# Reading an antibody interface with the chaperone NapD

Target, the chaperone NapD from Sutterella: MNCSAVLVVARPGRLDAAAEAVAQVEGVFVHQRDEDHDRLICTIEAETEREEVARFNAVSRLEPVLDASLLSHYVGLDADE

Starting antibody Fv: VH: QVQLQESGPGLVAPSQSLSITCTVSGFSLSDYDVNWVRQPPGKGLEWLGMIKDDGDIYYNSALKSRLSISKDNSKSQVFLKMNSLHTDDTARYYCARELFKILAYWGQGTTVTVSS VL: DIVLTQSPASLSASVGETVTITCRASGNVGLKLAWYQQKQGKSPQLLVYYTSLLADGVPSRFSGSGSGTQYSLKINSLQPDDFGSYYCQHSYGNTVTFGGGTKLEIK

In silico complex, binder last:
Amino acid sequence: MNCSAVLVVARPGRLDAAAEAVAQVEGVFVHQRDEDHDRLICTIEAETEREEVARFNAVSRLEPVLDASLLSHYVGLDADE
Amino acid sequence: QVQLQESGPGLVAPSQSLSITCTVSGFSLSDYDVNWVRQPPGKGLEWLGMIKDDGDIYYNSALKSRLSISKDNSKSQVFLKMNSLHTDDTARYYCARELFKILAYWGQGTTVTVSS
Amino acid sequence: DIVLTQSPASLSASVGETVTITCRASGNVGLKLAWYQQKQGKSPQLLVYYTSLLADGVPSRFSGSGSGTQYSLKINSLQPDDFGSYYCQHSYGNTVTFGGGTKLEIK
Repeated sequence: MNCSAVLVVARPGRLDAAAEAVAQVEGVFVHQRDEDHDRLICTIEAETEREEVARFNAVSRLEPVLDASLLSHYVGLDADE
Repeated sequence: QVQLQESGPGLVAPSQSLSITCTVSGFSLSDYDVNWVRQPPGKGLEWLGMIKDDGDIYYNSALKSRLSISKDNSKSQVFLKMNSLHTDDTARYYCARELFKILAYWGQGTTVTVSS
Repeated sequence: DIVLTQSPASLSASVGETVTITCRASGNVGLKLAWYQQKQGKSPQLLVYYTSLLADGVPSRFSGSGSGTQYSLKINSLQPDDFGSYYCQHSYGNTVTFGGGTKLEIK
């Protein structure tokens, strides 16, 4: 299980559209909105790095999304330790 | 295991063309972007361009007129071609795979010398 | 296009010292700034990505920080294996830019 926290910056005035579009991407969850700066705090969850990268790229390419950036990244940490 | 390996001609004459092949393993070119970077002797890193998972290509604007990047997903190969070589094109040439838009995995590089 | 200016261009330091290398961007890079280490004759290796995230296997004595246009790489308690060149890198949209590099040499 891979998990990333992602900061999504919406195009100006497009925060609601960005939140709706981001929520439609599989494994991507909107947790907080920063309406003052048109930003979302999201998580991306995936079983593999390949899936995680694909979902990150999909978020970055959404029309109301201006930019996506990693805040944190966790790989395989829920395995036996 | 993600691996990238560059293969090039070693020595090339000025005004000729350079062709370098990046052979990858441990991932599919349909899932990841690959970048080309060069480093002249004793100098810094210079980005040349990228080919994206979907096939879109972007170039360093200063070199765009001389560069061509392509790939063959089925052969796991990415190709760099540079025309009209100068001695200033002498460098070590790298390919690198992106992870979250960061160049996380690099090949060993291949040295190309442009000399008469 | 974003230009990355690294300073210092070269730095001499002793084992055990703490050093800081800076990377100034000509515009806001949105935390998409990475640091690479390159030992002589080797390929660059990723140290830090997205400003402060350590790549796998990188010791915690390396740390990155910054925001906006100003970013830093800090190396605590220098080890002999830390000497080499360091590059910052930015990618935004579909372009990639490297800083000019910092050569870290043993004093």

Numbering runs sequentially along each chain. Binder residues are marked VH or VL, and unmarked residues belong to the target. The structures and outcomes described here all came from computation, not from laboratory measurement.

The site combined a helical face, running from E49 to R61, with a neighboring strand that included D67 through H73. At the start, VH covered the helix, forming salt bridges to E49, R50 and R61, while VL lay along the strand. VH F100 reached both surfaces. Each variant was made from the best design so far, called the working design, and was compared with it.

## Positions behind the contact surface

With VL A55Y/V96S in place, predicted binding to the target was stronger than for the starting design. Neither position, in CDR-L2 and CDR-L3 respectively, held a steady target contact before or after, and VH D31 actually lost its salt bridge to R50. The contacts therefore did not explain the gain, although an indirect effect on loop support was possible. Both substitutions entered the working design.

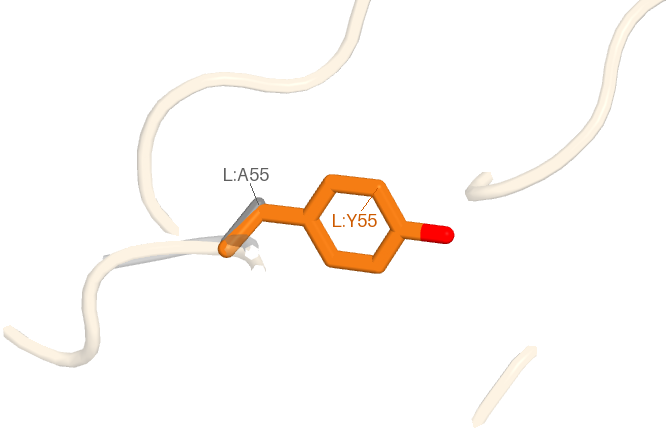
VL A55Y is shown with the old side chain in gray and the new one in orange, with no target residue (blue in these close-ups) near enough to be drawn. Dashes in these pictures mark polar contacts in a single prediction; a bond that most other predictions lack is treated as absent in the text.

In the VH L103M variant, modelled recognition of the target was far poorer. VH L103, in CDR-H3, had made no steady contact with NapD, yet with methionine there the complex could not be placed reliably. One possible reading was that the branched leucine helped to hold the loop in shape in a way the more flexible methionine could not. Leucine was retained.

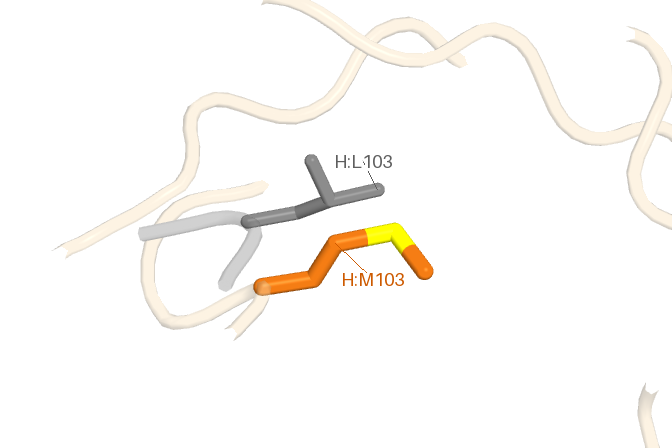
VH L103M is shown with no target residue close enough to appear.

## The loops along the helix and strand

For predicted binding, VH Y32F with VL L31M/K32N was very harmful. VH Y32, in CDR-H1, had hydrogen-bonded to E49 and packed against V53. In CDR-L1, VL K32 had formed a salt bridge with D67 and a hydrogen bond to the A68 backbone, while VL L31 had no steady contact. The substitutions removed a hydroxyl, a branched side chain and a charge together, and no dependable binding geometry emerged. The loss could not be assigned to any one of them, and none was kept.

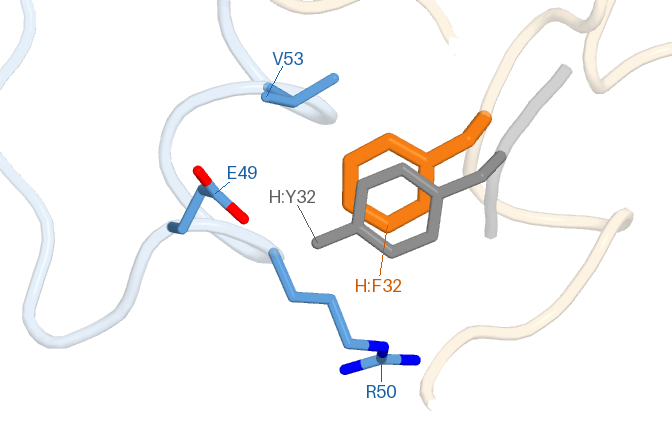
VH Y32F is shown beside target residues E49, R50 and V53.

When the binder took on VH Y32L and VL L53N, its expected engagement with the target was severely impaired. Leucine lacked both the ring and the hydroxyl that VH Y32 had presented to V53 and E49. In CDR-L2, VL L53 had rested on L70, L71 and S72, a largely nonpolar patch for which asparagine seemed a poor match. Either change could have mattered, and the modelled complex was too uncertain to distinguish them. The working design stayed as it was.

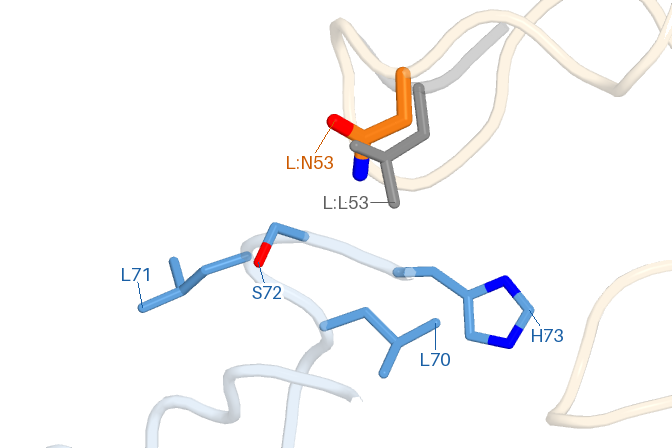
VL L53N is shown with target L70, L71, S72 and H73, the variant being laid onto the earlier design's pose.

The variant carrying VH D31N and VL K32R/Y50N was predicted to be a much weaker binder than the working design. VH D31 had packed against R50, VL K32 had engaged D67 and A68, and VL Y50 had covered S69 and L70. Arginine preserved a positive charge, whereas the asparagines gave up a negative charge and an aromatic ring. Uncovering L70 was a plausible cost, but without a trustworthy pose this remained conjecture. The variant was dropped.

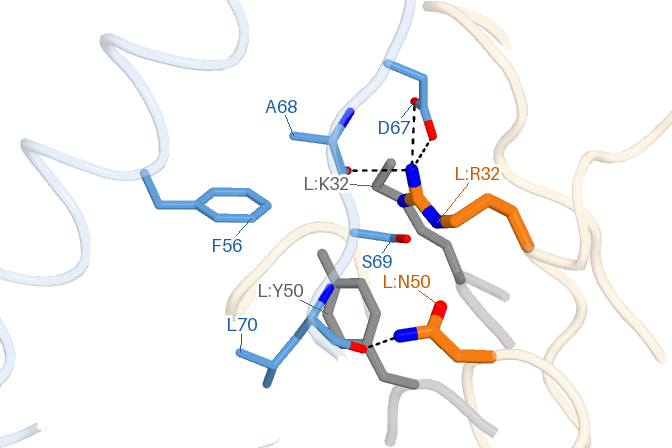
VL K32R/Y50N is shown with target F56, D67, A68, S69 and L70.

The VH F100L and VL G30M variant, set against the working design, was a far weaker binder in the prediction. VH F100 had projected from CDR-H3 to contact E52, V53 and F56 on the helix and L70 and H73 on the strand. Leucine, though hydrophobic, offered a smaller surface for spanning that space. VL G30 had hydrogen-bonded to S69 through its backbone, and adding a side chain might have crowded that close approach. The variant found no well-defined position on the target and was set aside.

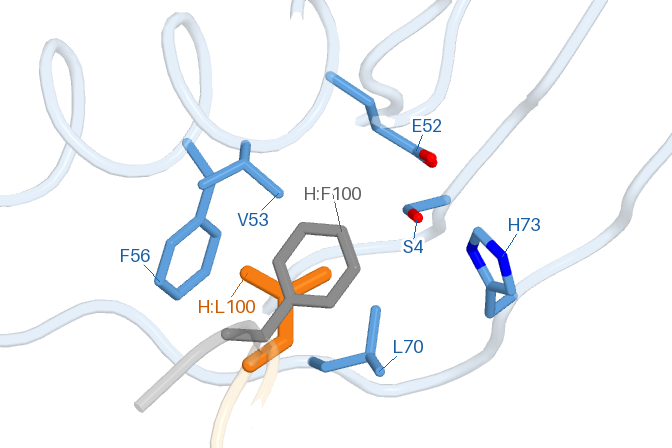
VH F100L is shown among target S4, E52, V53, F56, L70 and H73.

With VL L53I/Y92E in place, computed binding was weaker than for the working design. VL I53 kept the contact with L71 but lost L70 and S72. In CDR-L3, VL Y92 had packed against D67, whereas glutamate made no steady contact, perhaps because the two acids repelled each other. VL G30 and VL K32 also lost their hydrogen bonds to the strand, and VL Y50 left L70. VH K101 gained packing on F56 and a salt bridge to D67, which apparently did not compensate for the looser hold on the strand. Neither substitution was kept.

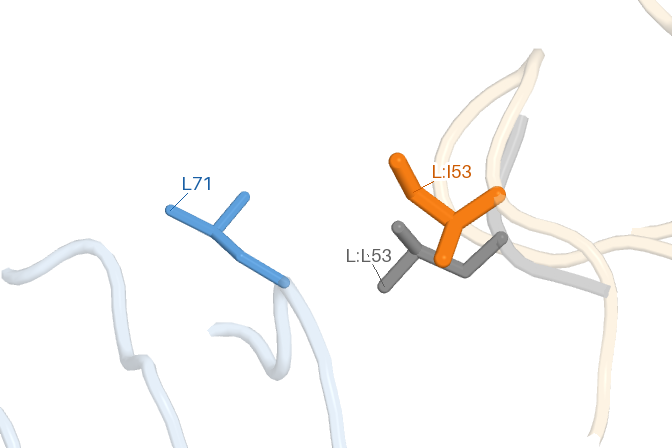
VL L53I is shown next to target L71, with the old binder laid onto the new pose.

In the variant with VH D31F/F100R and VL Y92H, predicted recognition was much poorer. The rim contacts of VH D31 with R50 and VL Y92 with D67 were both altered, and a charged arginine replaced the ring nestled among V53, F56 and L70. Burying a charge among such residues is generally costly, making VH F100R a reasonable suspect, though it was not tested alone. No reliable complex was obtained, and the working design stood.

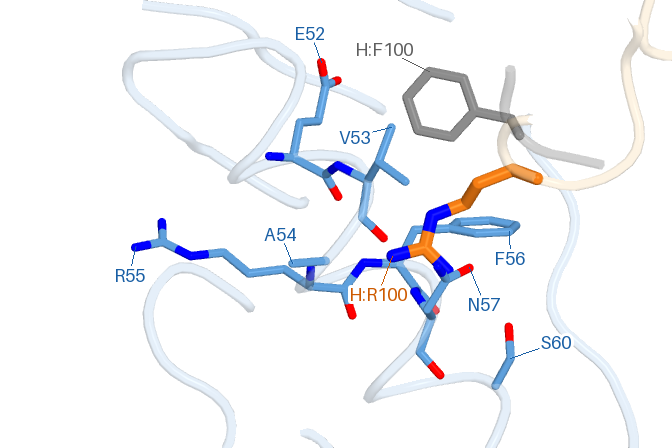
VH F100R is shown with target E52, V53, A54, R55, F56, N57 and S60, the variant being superposed on the earlier design's pose.

## The edges of the site

For modelled binding, VL Y55R was essentially inconsequential. Neither tyrosine nor arginine at this CDR-L2 position made a steady contact with NapD. Tolerance of such different side chains suggested that the earlier gain from VL A55Y/V96S had not required an aromatic ring here. Tyrosine remained in the working design.

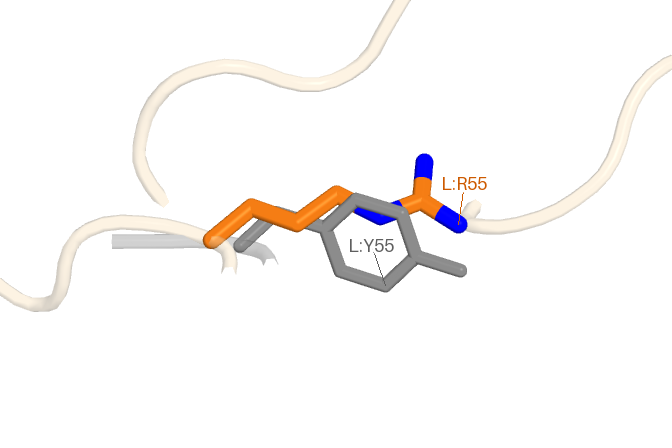
VL Y55R is shown with no target residue within drawing range.

When the binder took on VH S30T/K52Q and VL G93Q, its predicted engagement was greatly enhanced. VH K52, in CDR-H2, had held a positive charge close to R61. The neutral glutamine only grazed that arginine, and VH D33 gained a salt bridge to it. In CDR-L3, VL Q93 made a hydrogen bond to the L66 backbone where glycine had made no steady contact. VH position 30 had no steady contact with either side chain. Relief of repulsion and the new polar bonds were both credible causes, but their shares could not be separated. All three substitutions were carried forward.

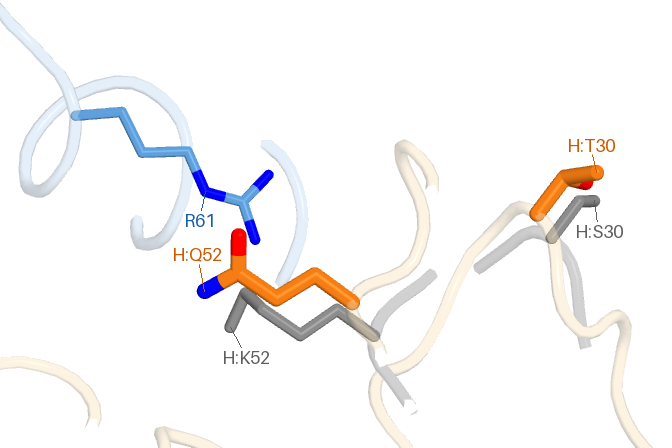
VH S30T/K52Q is shown with target R61.

## VL against the strand

The VL K32N variant was a stronger predicted binder than the working design. The lysine's salt bridge to D67 and hydrogen bond to A68 disappeared, and asparagine only brushed D67 and S69. Also lost were the hydrogen bonds from VH Y32 to E49 and VL G30 to S69, along with VL Y92 packing on D67. In exchange, VL L31 settled against S69 and L71, and VH K101 against F56.

The shorter side chain apparently allowed closer packing that was worth more than the polar bonds, which must compete with water at a protein surface. VL K32N was adopted. It had also appeared in an unfavorable combination with VH Y32F and VL L31M, showing why a group's outcome cannot be applied to each member.

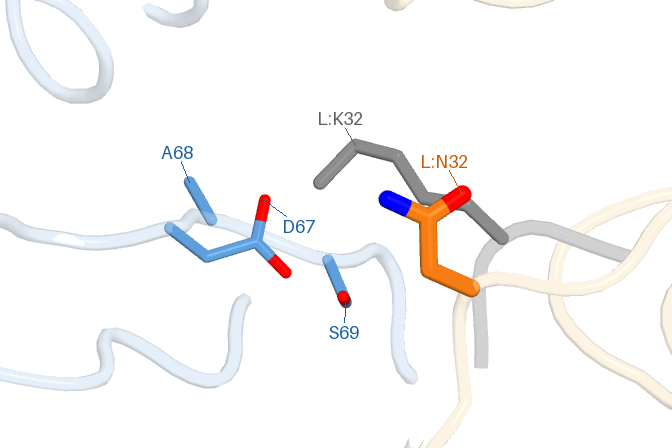
VL K32N is shown beside target D67, A68 and S69.

The VL Y49D variant, set against the working design, was expected to bind far more weakly. This framework tyrosine had packed on L70, which aspartate scarcely reached. VL L53 also lost L70, and VL L31 lost S69 and L71. A small, charged side chain beside a hydrophobic residue seemed to loosen the packing along the strand. The return of the VH Y32 hydrogen bond to E49 and a salt bridge from VH K101 to D67 did not offset this, and tyrosine was retained.

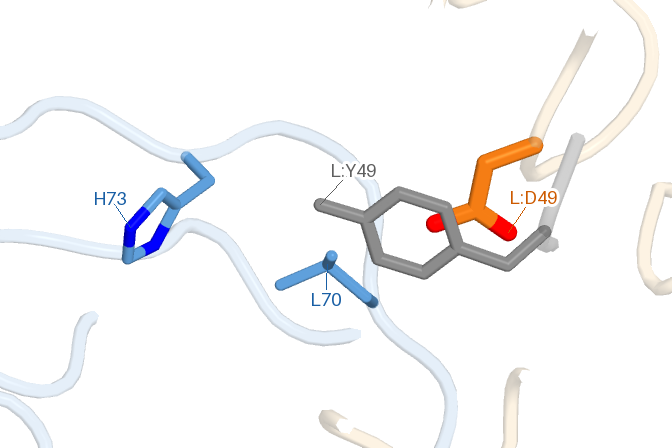
VL Y49D is shown with target L70 and H73.

With VL Y92F in place, predicted binding was about the same as for the working design. VL Y92 by then packed on L66. Phenylalanine preserved that contact and added D67, while VH Y32 regained its hydrogen bond to E49. The hydroxyl at VL position 92 thus appeared dispensable, but removing it brought no clear benefit, so the substitution was not adopted.

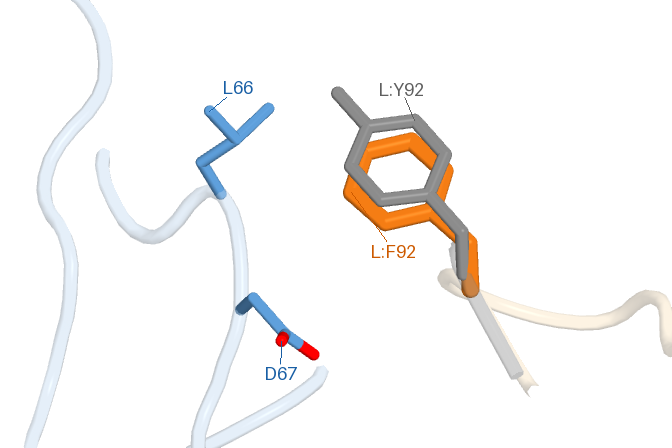
VL Y92F is shown against target L66 and D67.

## Around R61 and L66

In the variant with VH D33W/L99Y and VL Q93Y, computed recognition was far poorer. VH W33 packed on N57 and R61 in place of the aspartate's salt bridge to R61, and VH D54 picked up a bridge to that arginine. VH Y99 kept the leucine's packing on E49 and added a hydrogen bond to H73. VL Q93 had by then only skimmed R11 and L66, whereas tyrosine packed on both and hydrogen-bonded to R11.

This richer set of contacts did not explain the decline. Losing the charge of VH D33 or accommodating the bulky rings might have been costly, but neither idea was tested separately. The variant was discarded.

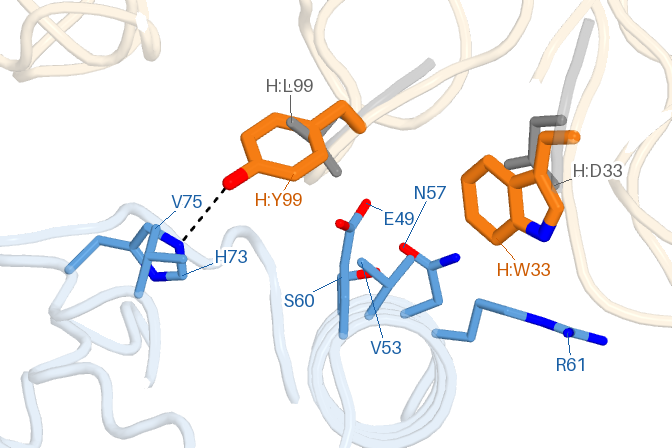
VH D33W/L99Y is shown with target E49, V53, N57, S60, R61, H73 and V75.

For predicted binding, VH Y58F with VL Y92F made little difference. VH position 58, in CDR-H2, had no steady target contact with either ring. VL F92 again added D67 to the L66 contact, and the hydrogen bond from VH Y32 to E49 reappeared. Since the result matched VL Y92F alone, the VH Y58 hydroxyl seemed unimportant as well. The working design was unchanged.

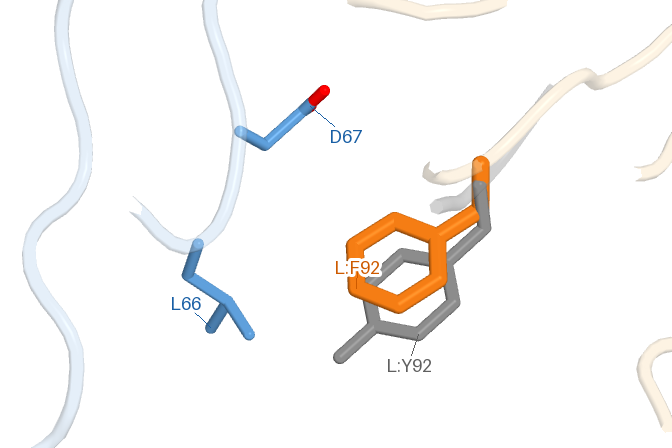
VL Y92F is shown with target residues L66 and D67.

When the binder took on VH Q52W/K101R and VL Y92F, its modelled engagement was preserved. VH W52 packed on R61, as glutamine had come to do, and VH R101 lay against F56 as lysine had. VL F92 contacted L66 and D67, while VL Q93 gained hydrogen bonds to the backbone of S60 and V65. The tolerance of tryptophan was consistent with VH position 52 needing an uncharged side chain more than a particular shape. With no clear gain, these substitutions were left out.

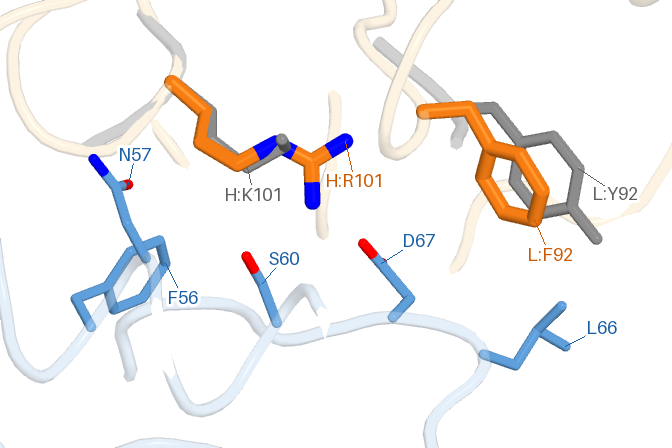
VH K101R and VL Y92F are shown with target F56, N57, S60, L66 and D67.

## What the predictions favored

The best design carried VH S30T/K52Q and VL K32N/A55Y/G93Q/V96S. It had a confidently modelled interface and was predicted to bind far better than the start.

Its sequence was: VH: QVQLQESGPGLVAPSQSLSITCTVSGFSLTDYDVNWVRQPPGKGLEWLGMIQDDGDIYYNSALKSRLSISKDNSKSQVFLKMNSLHTDDTARYYCARELFKILAYWGQGTTVTVSS VL: DIVLTQSPASLSASVGETVTITCRASGNVGLNLAWYQQKQGKSPQLLVYYTSLLYDGVPSRFSGSGSGTQYSLKINSLQPDDFGSYYCQHSYQNTSTFGGGTKLEIK

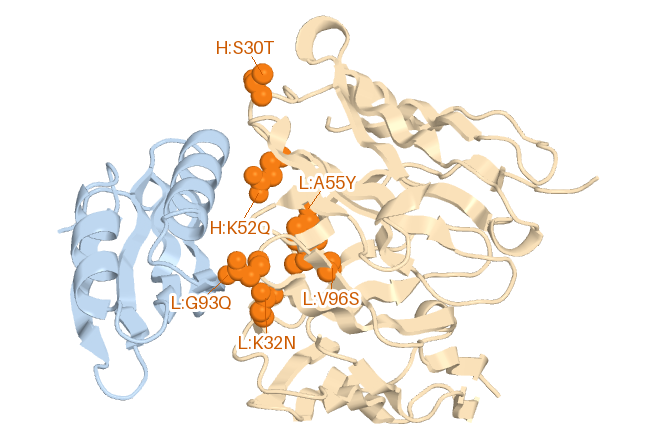
The whole final complex is shown with the target in pale blue, the binder in pale orange and the side chains that differ from the start as orange spheres.

The predictions favored a hydrophobic core, with VH F100 between the helix and strand and VL Y49, Y50 and L53 gathered around L70. VL L31 extended this surface over L7, S69 and L71, and a short, neutral asparagine at VL position 32 was preferred to the salt-bridging lysine. Of the core positions, only VL Y49 was changed alone, so the case for the others rested on their contacts and on combined variants.

On the helix, the favored arrangement met R61 with acidic VH D33 and D53 and an uncharged residue at VH position 52. VH Y32 covered R50 and V53, VH L99 lay against E49, and a long side chain at VH position 101 rested on F56. Near L66, either tyrosine or phenylalanine served at VL position 92.

The predictions argued against small polar or charged residues in the core, a positive charge beside R61, and replacing VH L103 with methionine despite its lack of target contact. Added hydrogen bonds and salt bridges were not favored when they came at the expense of packing along the strand.